# Fitting a minibinder to a helical site on YgiN

How can a small protein grip a surface where oily side chains lie among charged ones? This helical site on the quinol monooxygenase YgiN from Jiangella mixes leucine, alanine and proline with glutamate, lysine and histidine. A binder must cover the nonpolar parts while leaving polar groups with water or a suitable partner.

Target sequence: MSEPFIFVSNHRVKEGRLEELCRLCREYADFVEANEPRAMGFRLSIDDDGPRLSHIIVQPDAAAMDEHLKMAHERIGAALELVDTTSVEVYGQPGPLLAEALRHNADMGVPVAIASERLGGFARPVAA

Starting binder, 82 residues: SEELKEIEKKVDENYEELKEIFLEAKKKVREVTGEEELDLDDVLYIFDLYLSPKAGEFGLPNGTFTYKLAKYFSEKYFKELQ

In silico complex, binder last:
Amino acid sequence: MSEPFIFVSNHRVKEGRLEELCRLCREYADFVEANEPRAMGFRLSIDDDGPRLSHIIVQPDAAAMDEHLKMAHERIGAALELVDTTSVEVYGQPGPLLAEALRHNADMGVPVAIASERLGGFARPVAA
Amino acid sequence: SEELKEIEKKVDENYEELKEIFLEAKKKVREVTGEEELDLDDVLYIFDLYLSPKAGEFGLPNGTFTYKLAKYFSEKYFKELQ
């Protein structure tokens, strides 16, 4: 059984861009739901004090994450223009495209943490 | 289209700099995948990743335009540039 791959990022919303970001994020989430049937979980949330955008993706494996990066490329880029990324955390071994994107972001000063050694865990199917 | 003409103009004006970034992206994809035969979509992703922080230097107005330029350049020059 493949182990779930988890990506978490947090972003500070640029001044004056919250309404546009929310619209793009809703469209982005709809796109992923419609076009990425392998994705196990996908969440975009705005905090109350704000605004901070938090993004959580759960994938069946690292390859699914790299495919997501390519399929949603333009939408991800559009959203990223409206925020400053404050952290990225990866749980699992990133595939080649994500690994390079993480390295590139770290070189630009983004805090990146990769936790690739799994000590244990599970995911239960949702009961019907 | 008028947008395609503007993309072509920006590519012509900045060809050597774009080529350098594109070749760097191809080299990186080859390194990280270990494959000699590259996937155009992998290269496009990394090319746009590298190009985006420099988009202002090339007068590219936004990320959507930058992505479209990167796609145009990649599709046109992927096979030709080593």

All structures and binding outcomes here come from computational prediction, not from measurement. Each trial modifies the parent sequence, meaning the best design so far.

## Trial 1: K28E

Problem: What does reversing a charge in the binder's first helix with K28E do?

Solution: It is predicted to impair binding, so the change is dropped. Binder Lys28 forms a salt bridge with target Glu100, though it also lies near the positive Arg103. Glutamate trades that bridge for a like-charge pairing with Glu100, the likely source of the loss.

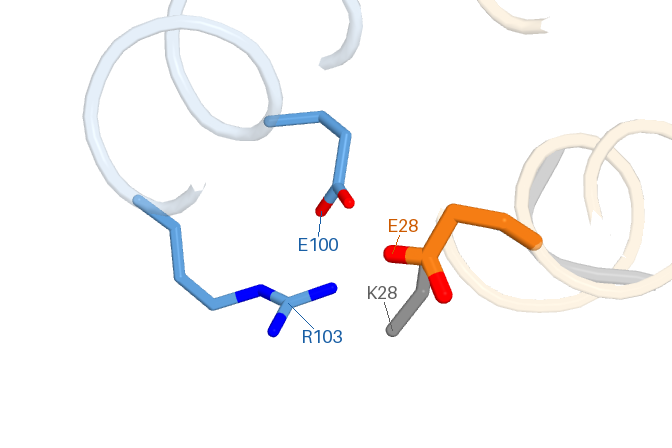
K28E with target Glu100 and Arg103, showing the old side chain in gray, the new in orange and target residues in blue. Only one of the repeated predictions is pictured each time, with dashes for its possible hydrogen bonds; the description keeps to bonds found in a majority of the models.

## Trial 2: I46F

Problem: How does I46F, placing an aromatic ring in the second helix, fare?

Solution: Predicted binding is far weaker, and the binder keeps Ile46. Both side chains rest against target Leu97 and Glu100, but with phenylalanine, binder Thr33 leaves target Pro96 and binder Asp42 leaves Leu97. The larger ring may wedge its neighbors away.

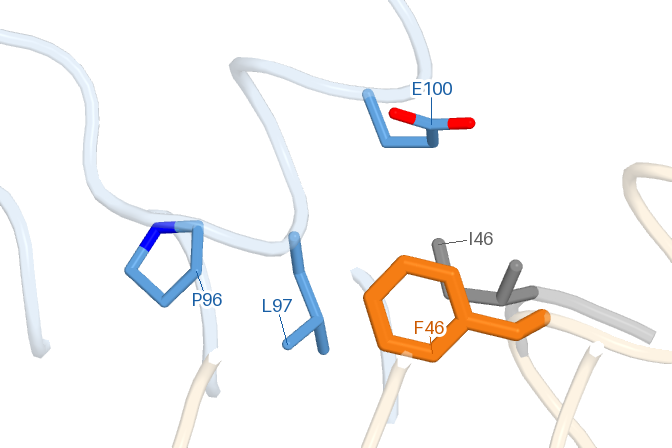
I46F beside target Pro96, Leu97 and Glu100.

## Trial 3: I46F and D48N

Problem: What if I46F comes with D48N, which removes a negative charge from the same helix?

Solution: The predicted effect is strongly negative, and neither is kept. Binder Asn48 touches and hydrogen-bonds to target His73 just as aspartate does. The packing losses seen with I46F alone recur, and binder Tyr45 also loses target Ala101, so the ring remains the likelier cause.

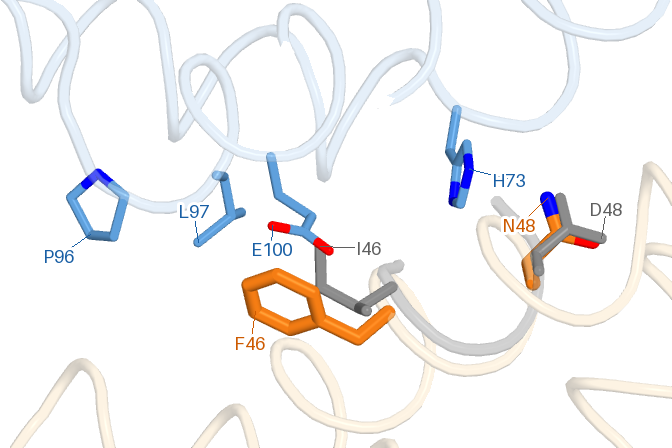
I46F and D48N with target His73, Pro96, Leu97 and Glu100.

## Trial 4: N62R

Problem: What comes of adding a positive charge to a binder loop with N62R?

Solution: Predicted binding is about the same, so the parent sequence stands. Asparagine only grazes target Glu81, whereas arginine lies against it and forms a salt bridge. The cost of shedding water and ordering a flexible side chain may cancel that attraction.

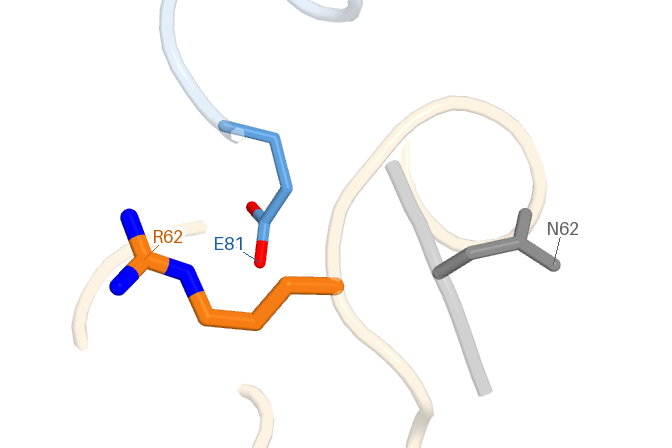
N62R near target Glu81.

## Trial 5: Y45Q and P53M

Problem: How does the design respond to Y45Q and P53M, both in the second helix?

Solution: The pair is predicted to weaken binding greatly and is discarded. In the parent sequence, Tyr45 spans target Leu69, His73, Leu97 and Ala101, while Pro53 meets target His104 and Met108. The variant cannot be placed reliably, so its contacts are unknown. Losing the broad tyrosine ring is a plausible cause, but neither change is tested alone.

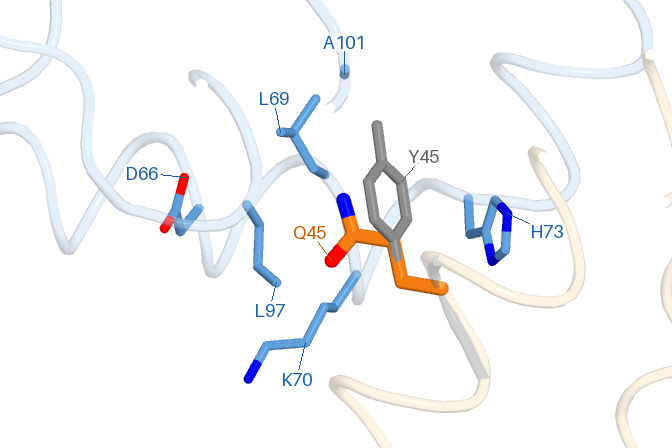
Y45Q, overlaid on the earlier design's pose, with target Asp66, Leu69, Lys70, His73, Leu97 and Ala101.

## Trial 6: K26M and D48H

Problem: What follows from replacing two charged residues, through K26M in the first helix and D48H in the second?

Solution: Together they are predicted to improve binding, and both enter the parent sequence. Binder position 26 has no consistent target contact before or after. Binder His48 preserves aspartate's hydrogen bond and packing with target His73. A ring may suit that histidine better, but the contacts do not explain the gain, and neither change can take sole credit.

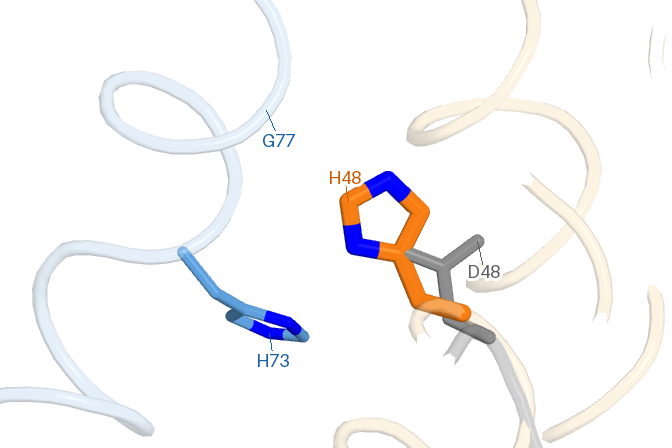
D48H with target His73 and Gly77.

## Trial 7: V32I and Y67F

Problem: What do two conservative changes, V32I in the first helix and Y67F in the third, do?

Solution: The predicted effect is neutral, and neither is adopted. Binder Ile32 keeps target Pro96 and adds Leu97, but binder Thr33 loses Pro96, perhaps an even trade. Binder Phe67 covers target His73 and Glu74 as tyrosine does, suggesting that the hydroxyl matters little.

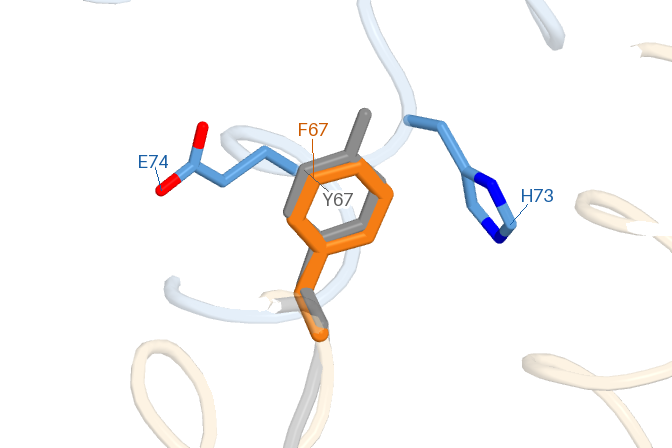
Y67F beside target His73 and Glu74.

## Trial 8: G63A

Problem: What happens when G63A adds a methyl group to the third helix?

Solution: Predicted binding is stronger, and G63A joins the parent sequence. Binder Ala63 retains glycine's backbone hydrogen bond to target Glu81 and now also nestles against that residue. Alanine favors helices more than glycine does, so both packing and a steadier backbone may contribute.

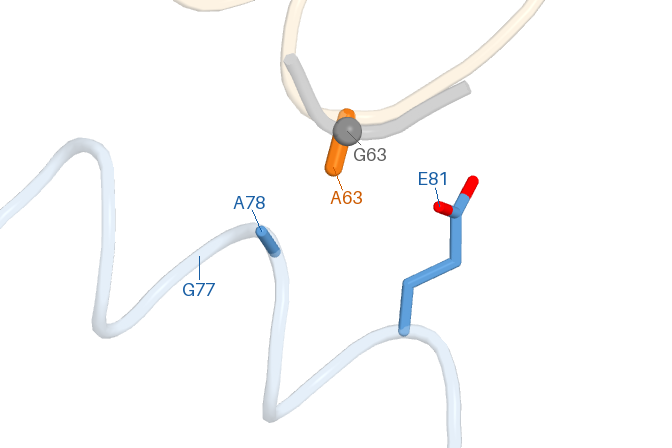
G63A with target Gly77, Ala78 and Glu81.

## Trial 9: L4E and V32I

Problem: How does V32I fare alongside L4E, near the start of the first helix?

Solution: Predicted binding is essentially unchanged, and the parent sequence stays. Neither residue at binder position 4 engages the target steadily. Binder Ile32 again reaches target Leu97 while binder Thr33 loses target Pro96. The hydrogen bond from binder His48 to target His73 also disappears, hinting that it is not decisive.

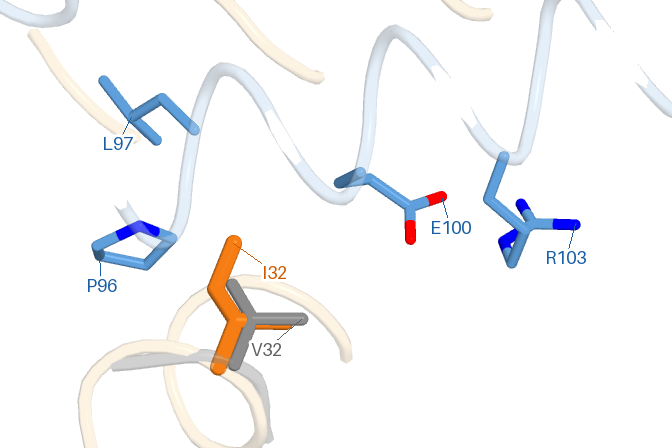
V32I with target Pro96, Leu97, Glu100 and Arg103.

## Trial 10: T33W

Problem: What is the effect of T33W, a much larger side chain in the first helix?

Solution: It is predicted to weaken binding, so binder Thr33 remains. Tryptophan extends threonine's contact with target Pro96 to Leu97, and binder Lys28 regains a salt bridge to target Glu100 that the current parent sequence lacks. These added contacts do not explain the loss.

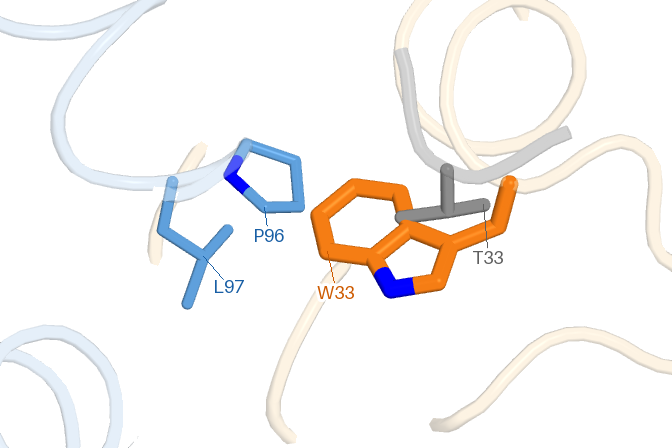
T33W beside target Pro96 and Leu97.

## Trial 11: T33F and A63F

Problem: What if T33F and A63F put phenylalanines in the first and third helices?

Solution: Predicted binding is much weaker, and both are rejected. Binder Phe33 touches target Leu97 as well as Pro96, and binder Phe63 adds target Gly77 while keeping its Glu81 contacts. Binder Lys28 again bridges to target Glu100, but binder Leu44 loses target His73. Bulk may shift how the helices sit, though the blame cannot be divided.

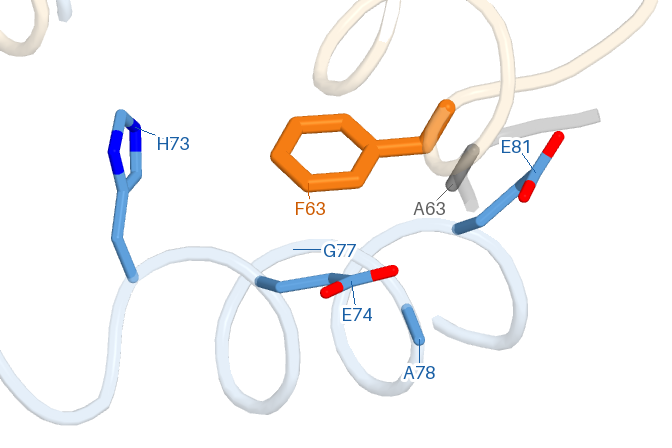
A63F with target His73, Glu74, Gly77, Ala78 and Glu81.

## Trial 12: K28N and L49Y

Problem: How do K28N in the first helix and L49Y in the second work out?

Solution: The predicted effect is negative, so neither carries forward. Binder Asn28 still touches target Glu100 and hydrogen-bonds to it, but offers no positive charge. Binder Tyr49 keeps leucine's contacts with target Ala101 and His104 and adds a hydrogen bond to Asn105. Despite some new packing elsewhere, binder Ile46 loses target Leu97. That loss or the missing charge may outweigh the new bonds.

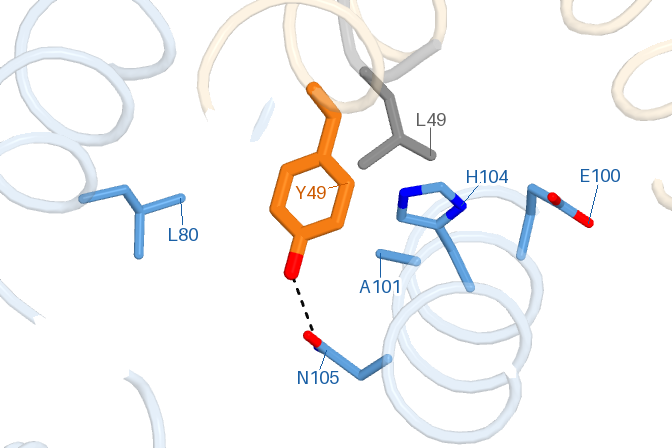
L49Y with target Leu80, Glu100, Ala101, His104 and Asn105.

## Trial 13: Y45F and I46W

Problem: What results from Y45F and I46W, side by side in the second helix?

Solution: They are predicted to impair binding severely and are set aside. In the parent sequence, Tyr45 and Ile46 both press on target Leu97, but the variant yields no trustworthy bound arrangement. Given I46F, crowding by tryptophan is a reasonable guess. The cost of removing the tyrosine hydroxyl remains unknown.

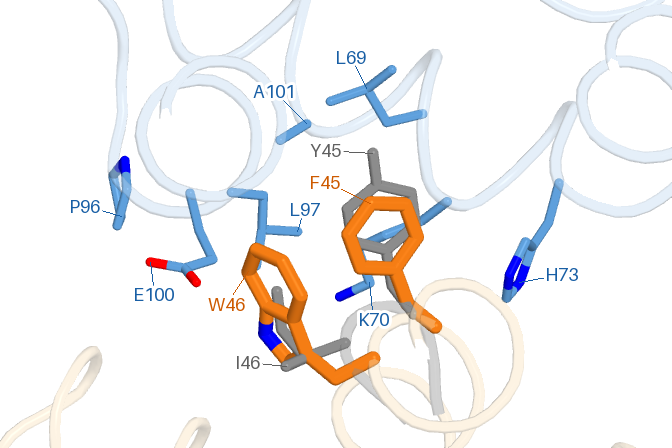
Y45F and I46W with target Leu69, Lys70, His73, Pro96, Leu97, Glu100 and Ala101.

## Trial 14: L49Q

Problem: What does L49Q, introducing a polar amide in the second helix, do?

Solution: Predicted binding is weaker, and the binder retains Leu49. Glutamine touches the same target residues, Ala101 and His104, but binder Tyr45 loses Ala101. An amide is probably a poorer match than leucine for a methyl group and a histidine ring.

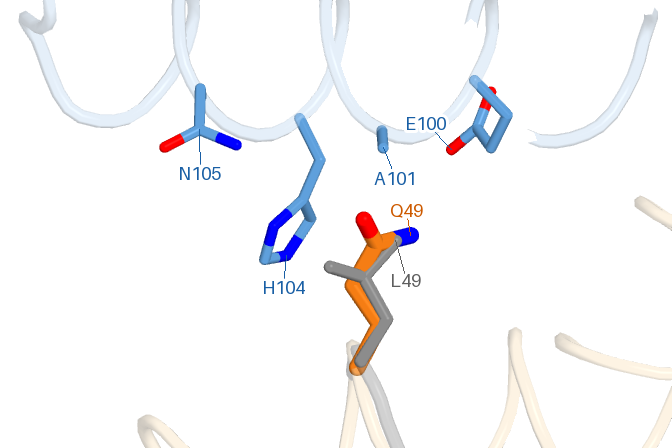
L49Q with target Glu100, Ala101, His104 and Asn105.

## Trial 15: Y67L

Problem: How does Y67L, exchanging a ring for a branched chain in the third helix, fare?

Solution: It is predicted to impair binding and is not kept. Leucine still meets target His73 and Glu74, but binder Leu44 loses His73. Since phenylalanine is tolerated here alongside V32I, a flat ring seems to supply something that hydrophobicity alone does not.

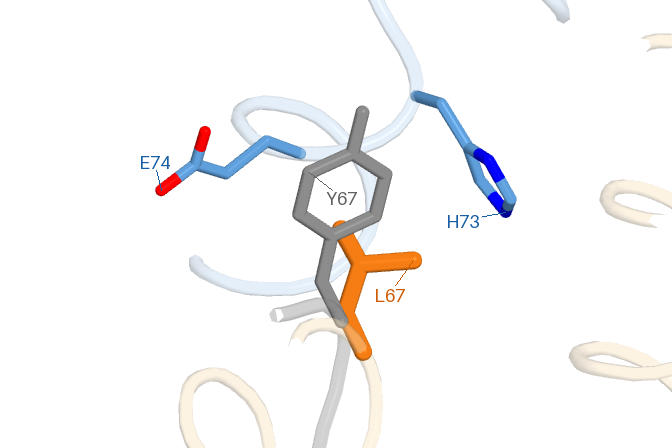
Y67L beside target His73 and Glu74.

## Trial 16: T64F

Problem: What happens when T64F adds a ring to the third helix?

Solution: Predicted binding holds about level, leaving the parent sequence as it is. Threonine scarcely reaches target Glu74 and Ala78, whereas phenylalanine rests on both, and binder Ala63 gains Ala78 too. The contacts do not reveal why this brings no benefit.

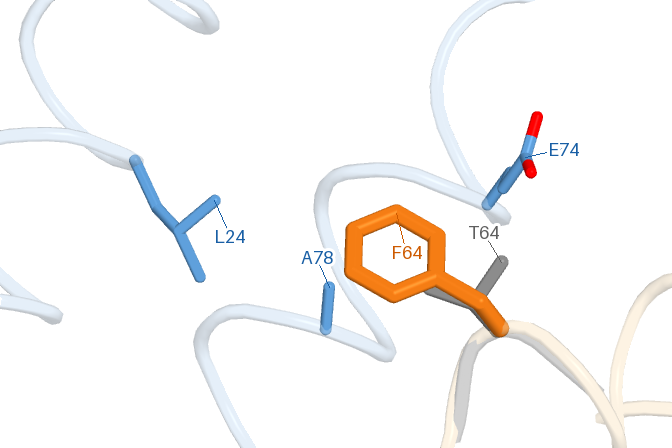
T64F with target Leu24, Glu74 and Ala78.

## What this target wants

The best design carries K26M, D48H and G63A. Its predicted binding is far stronger than the starting binder's, and its interface is modelled with confidence.

Final sequence: SEELKEIEKKVDENYEELKEIFLEAMKKVREVTGEEELDLDDVLYIFHLYLSPKAGEFGLPNATFTYKLAKYFSEKYFKELQ

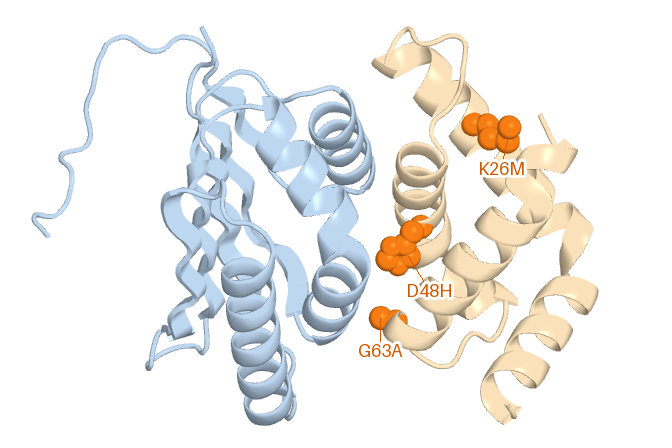
The final complex, with the target in pale blue, the binder in pale orange and side chains that differ from the start as orange spheres.

The predictions favor an interface built on the binder's second helix, with aromatic Tyr45 and aliphatic Ile46 and Leu49 covering the patch around target Leu97 and Ala101. Binder Asp42 pairs with target Lys70, binder Tyr50 hydrogen-bonds to target Glu100, and binder Pro53 meets target His104, although these three and Tyr45 are never varied alone.

Around that core, they favor a binder with positive Lys28 near target Glu100, small Ala63 against target Glu81, an aromatic ring at position 67, and His48 together with Met26. They disfavor large rings at binder positions 33 and 46, a negative charge at 28 and a polar amide at 49. Extra contacts alone do not ensure stronger predicted binding, and preserving the existing fit appears to matter more.